Q: The target is tellurite resistance protein TerB from Flavobacteriaceae, or possibly one domain of it: MLNSEKTANEFYQSLGKLFYAVAMADDEVRPAEVTRLRKYVRKYWLDVDGFEDEFHTDAAYQIEIVFDWLDDEEKGADHYFEEFKEFYTEHADKFTDKLKALILETAESIASSFAGTNRAEMLAIFKLKQLFNH

The starting nanobody, numbered sequentially like the target, is: QVQLQESGGGSVQAGGSLKLSCAASGRISGRNAMGWFRQAPGQDREFVATITYRGWTYYADSVKGRFTISRDNAKNTGYLQMNSLKPEDTAVYYCAAEVPRRSSSELLERYWGQGTQVTVSS

Predicted complex (target, then binder):
Amino acid sequence: MLNSEKTANEFYQSLGKLFYAVAMADDEVRPAEVTRLRKYVRKYWLDVDGFEDEFHTDAAYQIEIVFDWLDDEEKGADHYFEEFKEFYTEHADKFTDKLKALILETAESIASSFAGTNRAEMLAIFKLKQLFNH
Amino acid sequence: QVQLQESGGGSVQAGGSLKLSCAASGRISGRNAMGWFRQAPGQDREFVATITYRGWTYYADSVKGRFTISRDNAKNTGYLQMNSLKPEDTAVYYCAAEVPRRSSSELLERYWGQGTQVTVSS
């Protein structure tokens, strides 16, 4: 069994992969998507009351570190959605309904940042909803 | 594979300032984040600050407004400017680097320096 600090770091890193995959779904990460991610991390992921301590809140900055690295390297999106899926499948019992809702809200905020509805981003959100439902 | 060396620690009166440096050497692959953690006697290591390769900064609430993290990417060196120091800031300060890995299951790996003592007397 992984120790809780290592699992918490991997959790936040996997969220960085997921949010990058959503933002990059149409092959471009836009400044508004970055702004929305940073706003949500600072409001909901660093200082959110009610989360259990096994996901250390001081490690949540890793969401932005991973996103920044992936965006700067301009890596492809589909690979990182599958890496999040692998982490989720291995640790599904740790994803409460409250946590899943926050993840979805964050991803949807990134996907809806402007320019109207994007088909690739809508598909990414649909895949995420399907993953969390089954 | 990655070596981190802190410098700039020492003793200072409350209200004083210190600037810590962290020089990274060895096989640094990709673009890394650099940060600082600290550990006072009898306490767990706590997060202080981090800066991404592109310059995004994050601070613990206890140091916001007093500490400033920066980096020089050409020198692979990070800096922590510590102003308005308090006795509560007394700790061993550790530099950390989060370095991208090629493994798909582990995106970042964290490396630690050996630490530098900061002592703030009242």

A: All structures and outcomes here are computed rather than measured, with each effect judged by comparing predicted interfaces.

Q: What does L108N do? In CDR3, Leu108 packs against the target's Gln13, Ile65 and Val66, and its backbone hydrogen-bonds to Gln13.

A: The variant is a poorer predicted binder, with no reliable pose. Polar asparagine probably suits this largely hydrophobic patch badly.

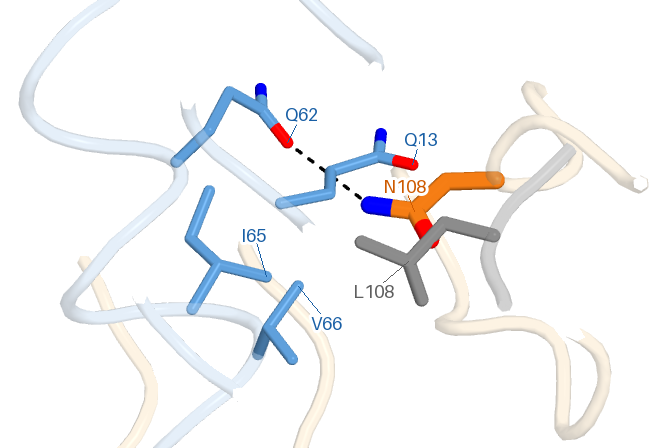
L108N beside the target's Gln13, Ile65 and Val66, with the old side chain gray, the new one orange and target residues blue. In every panel, a dashed line is a polar contact in that particular model; the text counts only contacts that most of the models share.

Q: What about Y53P, Y58Q and P100G together? In CDR2, Tyr53 grazes the target's Asp68, while Tyr58 lies against Arg42, Tyr61 and Glu64, hydrogen-bonding to Glu64. CDR3's Pro100 rests on the target's Trp69.

A: They make a poorer predicted binder that cannot be placed confidently. Lost packing or altered loop shape could be responsible, but no substitution can be singled out.

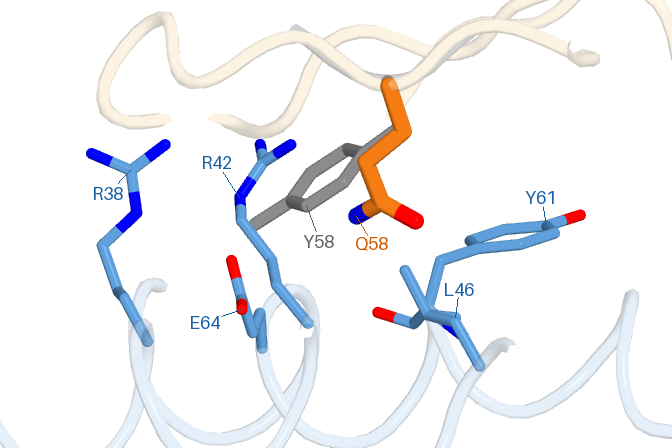
Y58Q, overlaid on the earlier pose, near the target's Arg42, Tyr61 and Glu64.

Q: And Y58F alone, removing the hydroxyl from that same tyrosine?

A: It is a comparable predicted binder, so the incumbent, the best design so far, stays. Phenylalanine still packs against the target's Tyr61 and Glu64, suggesting that the hydrogen bond and the Arg42 contact are dispensable.

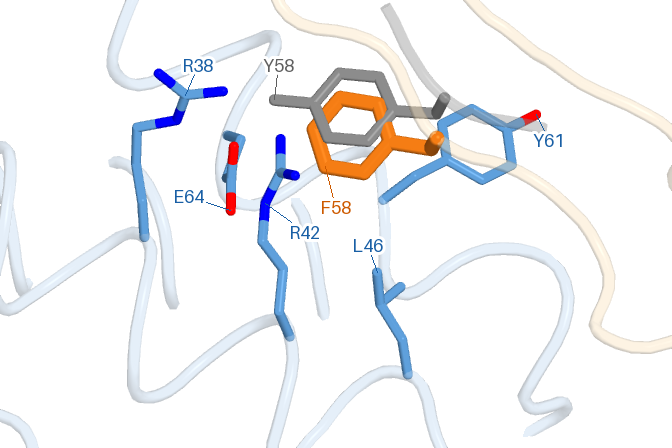
Y58F with the target's Arg42, Tyr61 and Glu64.

Q: Suppose Y58F comes with R31T and R110K? CDR1's Arg31 forms a salt bridge with the target's Asp72, and CDR3's Arg110 hydrogen-bonds to its Tyr61.

A: The result is a poorer predicted binder without a dependable pose. Since Y58F alone is tolerated, suspicion falls on losing one or both arginines.

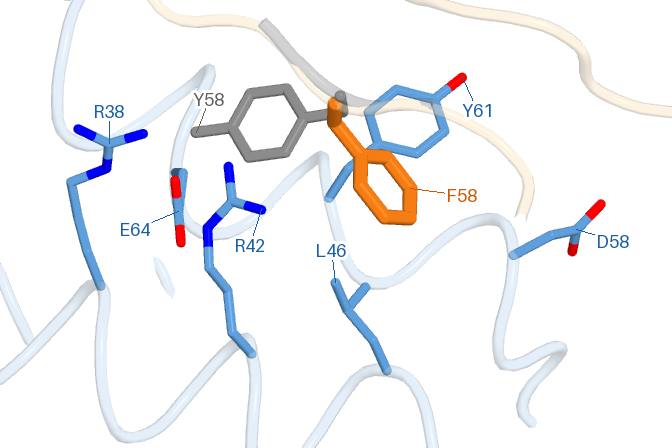
Y58F, superimposed on the earlier pose, near the target's Arg42, Tyr61 and Glu64.

Q: How does T52D fare? CDR2's Thr52 only brushes the target's Ile65 and Asp68.

A: It yields a poorer predicted binder, and the pose is uncertain. A carboxylate beside the target's Glu64 and Asp68 is probably repelled.

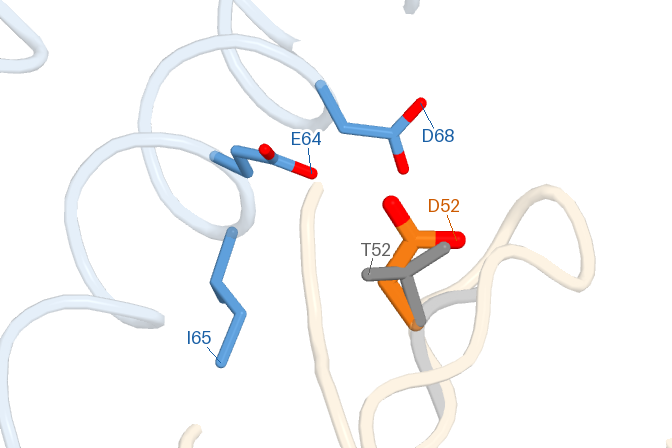
T52D, set on the earlier pose, by the target's Glu64, Ile65 and Asp68.

Q: What of Y58R, replacing the ring that lies against the target's Arg42, Tyr61 and Glu64?

A: This is a poorer predicted binder, with no trustworthy placement. Arginine may give up nonpolar packing while bringing positive charge near the target's Arg38 and Arg42.

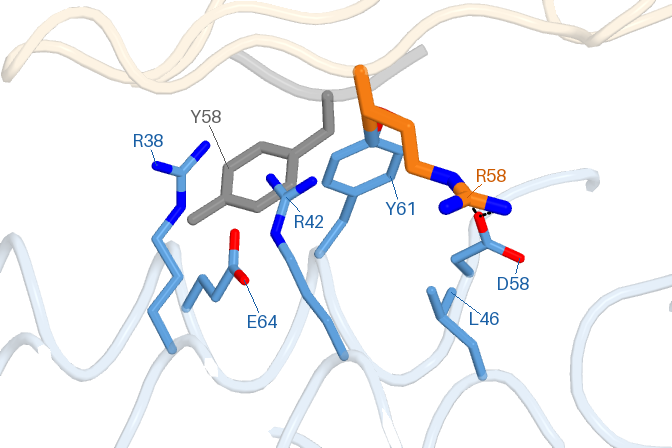
Y58R among the target's Arg38, Arg42, Tyr61 and Glu64.

Q: What happens with E98Y? CDR3's Glu98 hydrogen-bonds to the target's Tyr61.

A: A far better predicted binder emerges and becomes the incumbent. Tyr98 packs against the target's Gln62 and Ile65, likely covering exposed helix surface while removing negative charge opposite an acidic face. Elsewhere, the binder's Arg31 gains a salt bridge to Glu73 and its Thr52 settles against Asp68, though its Leu107 leaves Lys17.

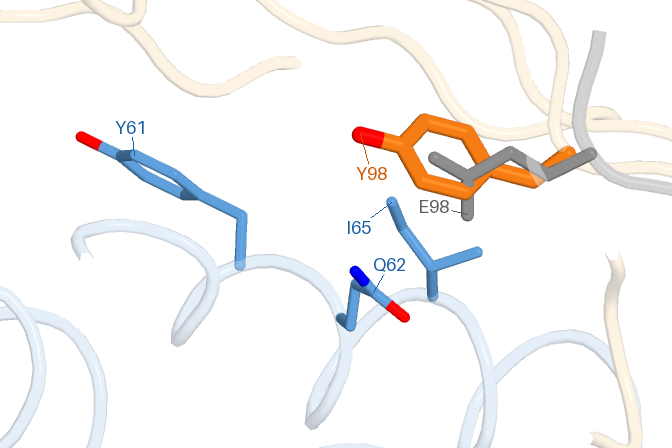
E98Y with the target's Tyr61, Gln62 and Ile65.

Q: And S105R on that background? CDR3's Ser105 hydrogen-bonds to the target's Glu10 and, through its backbone, to Lys17.

A: This gives a better predicted binder, the new incumbent. Arg105 lies along the target's Glu10 and forms a salt bridge with Glu90. That charge match apparently outweighs the binder's loss of Arg54 packing on Asp68 and of Tyr58's hydrogen bond to Glu64.

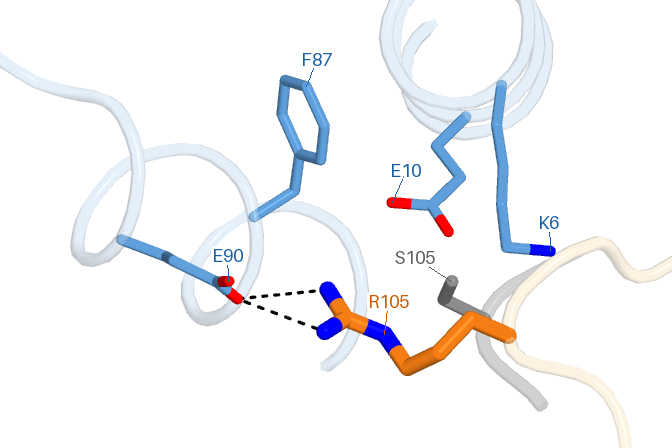
S105R near the target's Glu10 and Glu90.

Q: What about N32Y? CDR1's Asn32 has no lasting contact with the target.

A: The variant is a poorer predicted binder. Tyrosine makes no stable contact either, so direct contacts do not explain this. The loop may be disturbed: neighboring Arg31 loses a backbone hydrogen bond to the target's Trp69, although Arg105 gains one to Lys17.

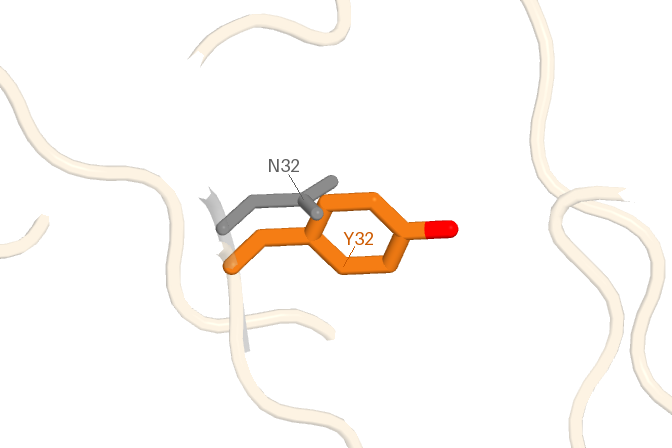
N32Y, with no target residue near enough to draw.

Q: How about Y58I? In the incumbent, Tyr58 only skims the target's Arg38, Arg42 and Glu64.

A: It is neither a better nor a poorer predicted binder, and is not kept. Isoleucine packs against the target's Glu64, so a nonpolar side chain seems sufficient even without a ring.

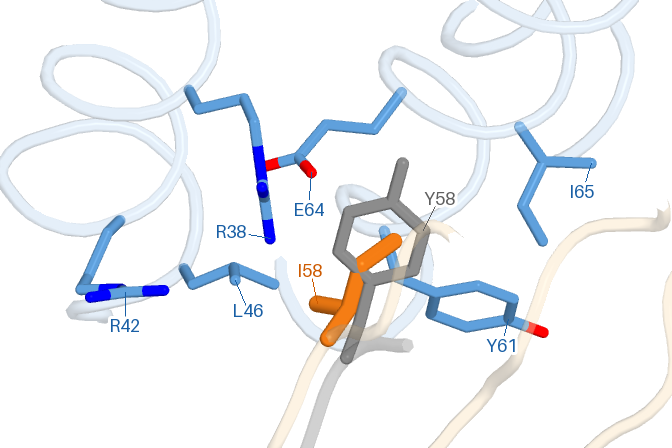
Y58I with the target's Arg38, Arg42 and Glu64.

Q: What do P100R, L107Q and R110G do together in CDR3? Pro100 touches the target's Trp69. Leu107 packs against Trp69 and Leu70, with a backbone hydrogen bond to Gln13. Arg110 pairs with Glu5 and hydrogen-bonds to Asn9.

A: They produce a far poorer predicted binder in a shifted pose. Arg100 keeps the target's Trp69 and pairs with Glu73, Gln107 hydrogen-bonds to Glu10, and Gly110 loses contact. New polar links may not repay the lost leucine packing, but the substitutions are not separated.

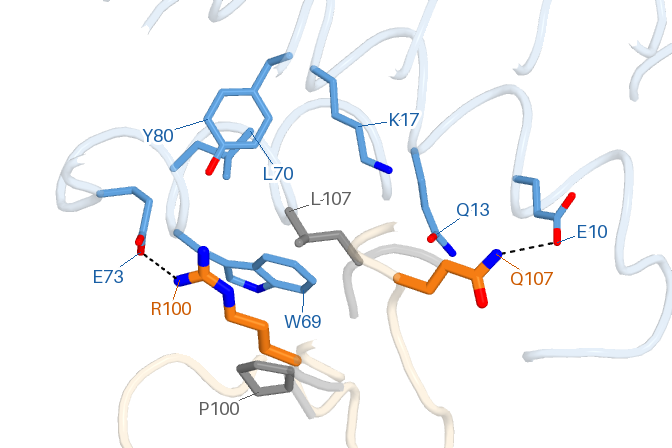
L107Q and P100R around the target's Glu10, Trp69, Leu70 and Glu73.

Q: And R54S, Y98N and L108V? CDR2's Arg54 forms salt bridges with the target's Asp68 and Asp71 and touches Asp72. Tyr98 covers Gln62 and Ile65. Leu108 meets Ile65, Val66 and Trp69, its backbone bonding to Gln13.

A: This combination is a far poorer predicted binder, lacking a credible pose. Every side chain shrinks, so charge pairing and packing plausibly suffer together, in unknown shares.

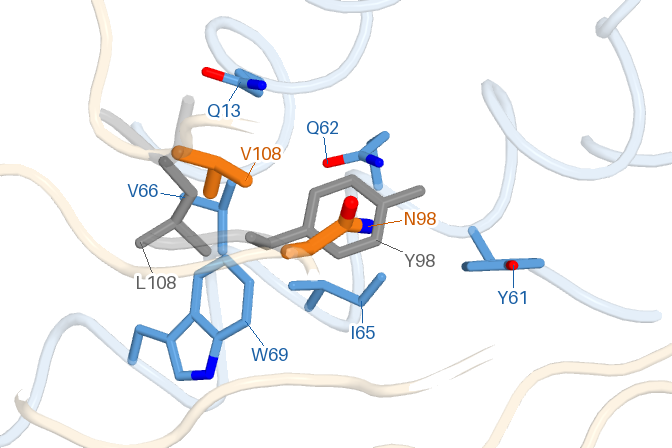
L108V and Y98N near the target's Gln62, Ile65, Val66 and Trp69.

Q: What about W56R, Y58I and E106V? CDR2's Trp56 grazes the target's Val34, Glu64 and Asp68, and Tyr58 skims Arg38, Arg42 and Glu64. CDR3's Glu106 touches and hydrogen-bonds to the target's Asn9.

A: The variant is a better predicted binder, and all these substitutions enter the incumbent. In a shifted pose, Arg56 forms salt bridges with the target's Asp71 and Asp72, Ile58 packs along Tyr61, Glu64, Ile65 and Asp68, and Val106 meets Asn9, Glu10 and Gln13. The binder's Tyr59 and Asp61 engage the target's Arg42, and its Phe47 bonds to Asp58. Better charge matching may help. Y58I alone makes no difference, but individual contributions here remain unresolved.

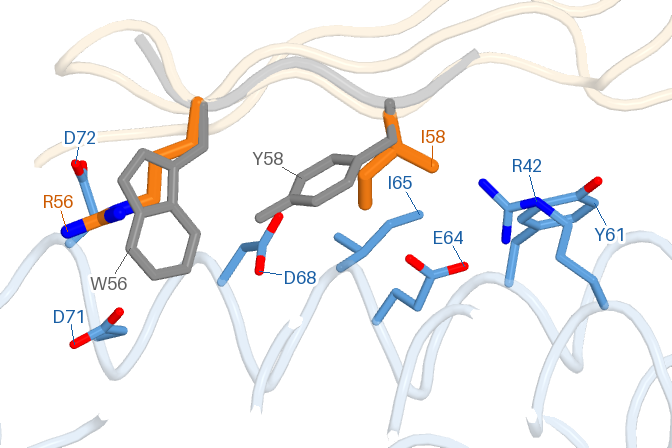
Y58I and W56R near the target's Tyr61, Ile65, Asp71 and Asp72, with the old binder overlaid on the new pose.

Q: How does L107P fare? Leu107 now packs against the target's Lys17, Trp69 and Leu70, with its backbone bond to Gln13.

A: Proline makes it a far poorer predicted binder. It touches the target's Gln13, Lys17 and Val66, but loses Trp69, Leu70 and the hydrogen bond. Its short, rigid ring probably cannot match leucine's reach, and neighboring Arg105 and Val106 lose some packing too.

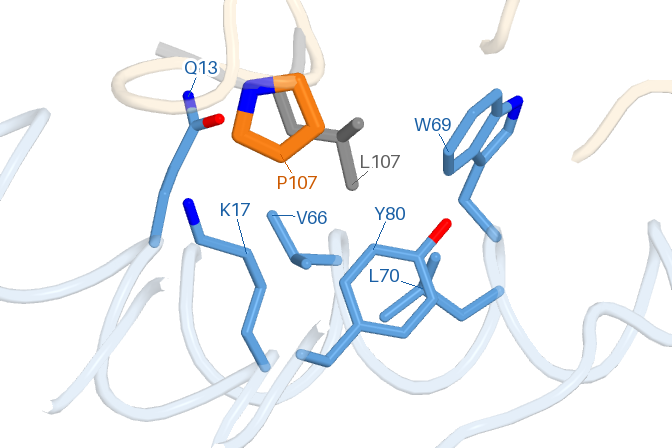
L107P among the target's Gln13, Lys17, Trp69 and Leu70.

Q: And L108P? Leu108 sits against the target's Val66 and Trp69, its backbone also bonded to Gln13.

A: A far poorer predicted binder results. The pose moves, Pro108 keeps only the target's Trp69, and the binder's Arg56 loses its salt bridge to Asp72. Both leucine's nonpolar bulk and its backbone geometry seem to matter.

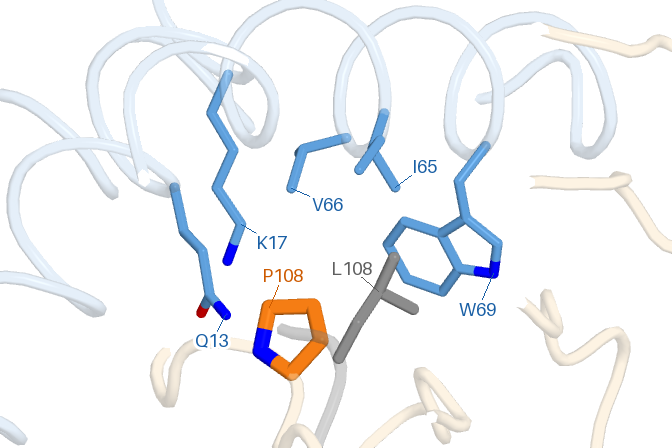
L108P by the target's Gln13, Val66 and Trp69.

Q: What does R110P do? Arg110 forms a salt bridge with the target's Glu5.

A: It is an about equally good predicted binder, and the incumbent stands. Proline merely brushes the target's Asn9, while the binder's Tyr98 regains Gln62 and its Phe47 loses the bond to Asp58. The salt bridge appears expendable in this pose.

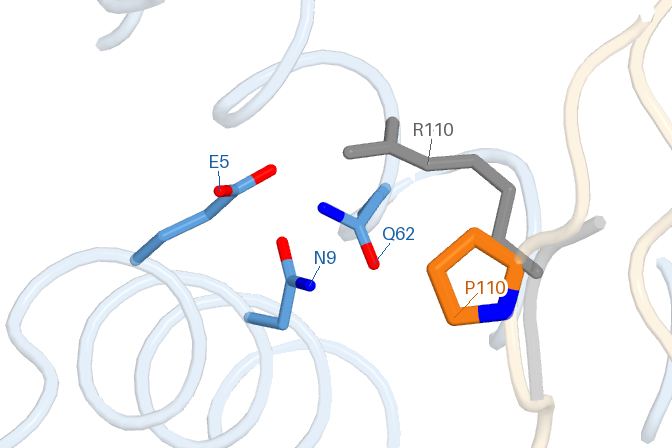
R110P near the target's Glu5, Asn9 and Gln62.

Q: What about R31A, R54Y and Y98A? Arg31 pairs with the target's Glu73, and Arg54 lies against Asp72; their backbones hydrogen-bond to Trp69 and Asp72, respectively. Tyr98 packs against the target's Ile65.

A: Together they give a far poorer predicted binder with no convincing pose. Removing positive charge and the ring over Ile65 may both contribute, though neither is isolated.

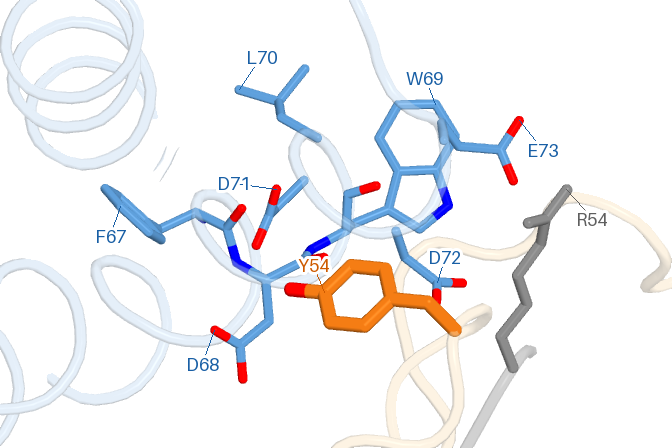
R54Y, placed on the earlier pose, beside the target's Asp68, Asp71 and Asp72.

Q: Which design is best overall?

A: The one carrying W56R, Y58I, E98Y, S105R and E106V is a far better predicted binder than the start, with a confidently modelled interface: QVQLQESGGGSVQAGGSLKLSCAASGRISGRNAMGWFRQAPGQDREFVATITYRGRTIYADSVKGRFTISRDNAKNTGYLQMNSLKPEDTAVYYCAAYVPRRSSRVLLERYWGQGTQVTVSS

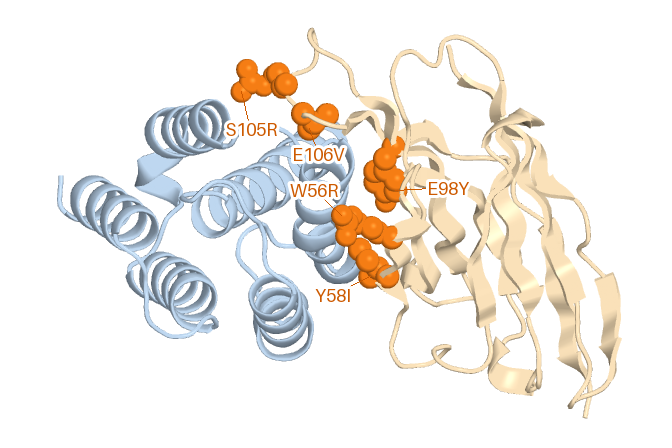
The final complex, with the target pale blue, the binder pale orange and side chains that differ from the start as orange spheres.

Q: What does this target want from a binder?

A: The predictions favor nonpolar packing on the target's Ile65, Val66, Trp69 and Leu70, supplied by the binder's Tyr98, Leu107 and Leu108, with both leucine backbones bonded to Gln13. Around that core they favor positive charge, most clearly Arg105 by the target's Glu10 and Glu90. The binder's Arg31 and Arg56 face the acidic stretch from Asp71 to Glu73, although their support comes only from combined substitutions, as does Val106's. Binder position 58 accepts aromatic or branched nonpolar side chains, and 110 tolerates losing its charge.

The predictions disfavor aspartate at binder position 52, arginine at 58, tyrosine at 32, asparagine at 108, and proline in place of either leucine.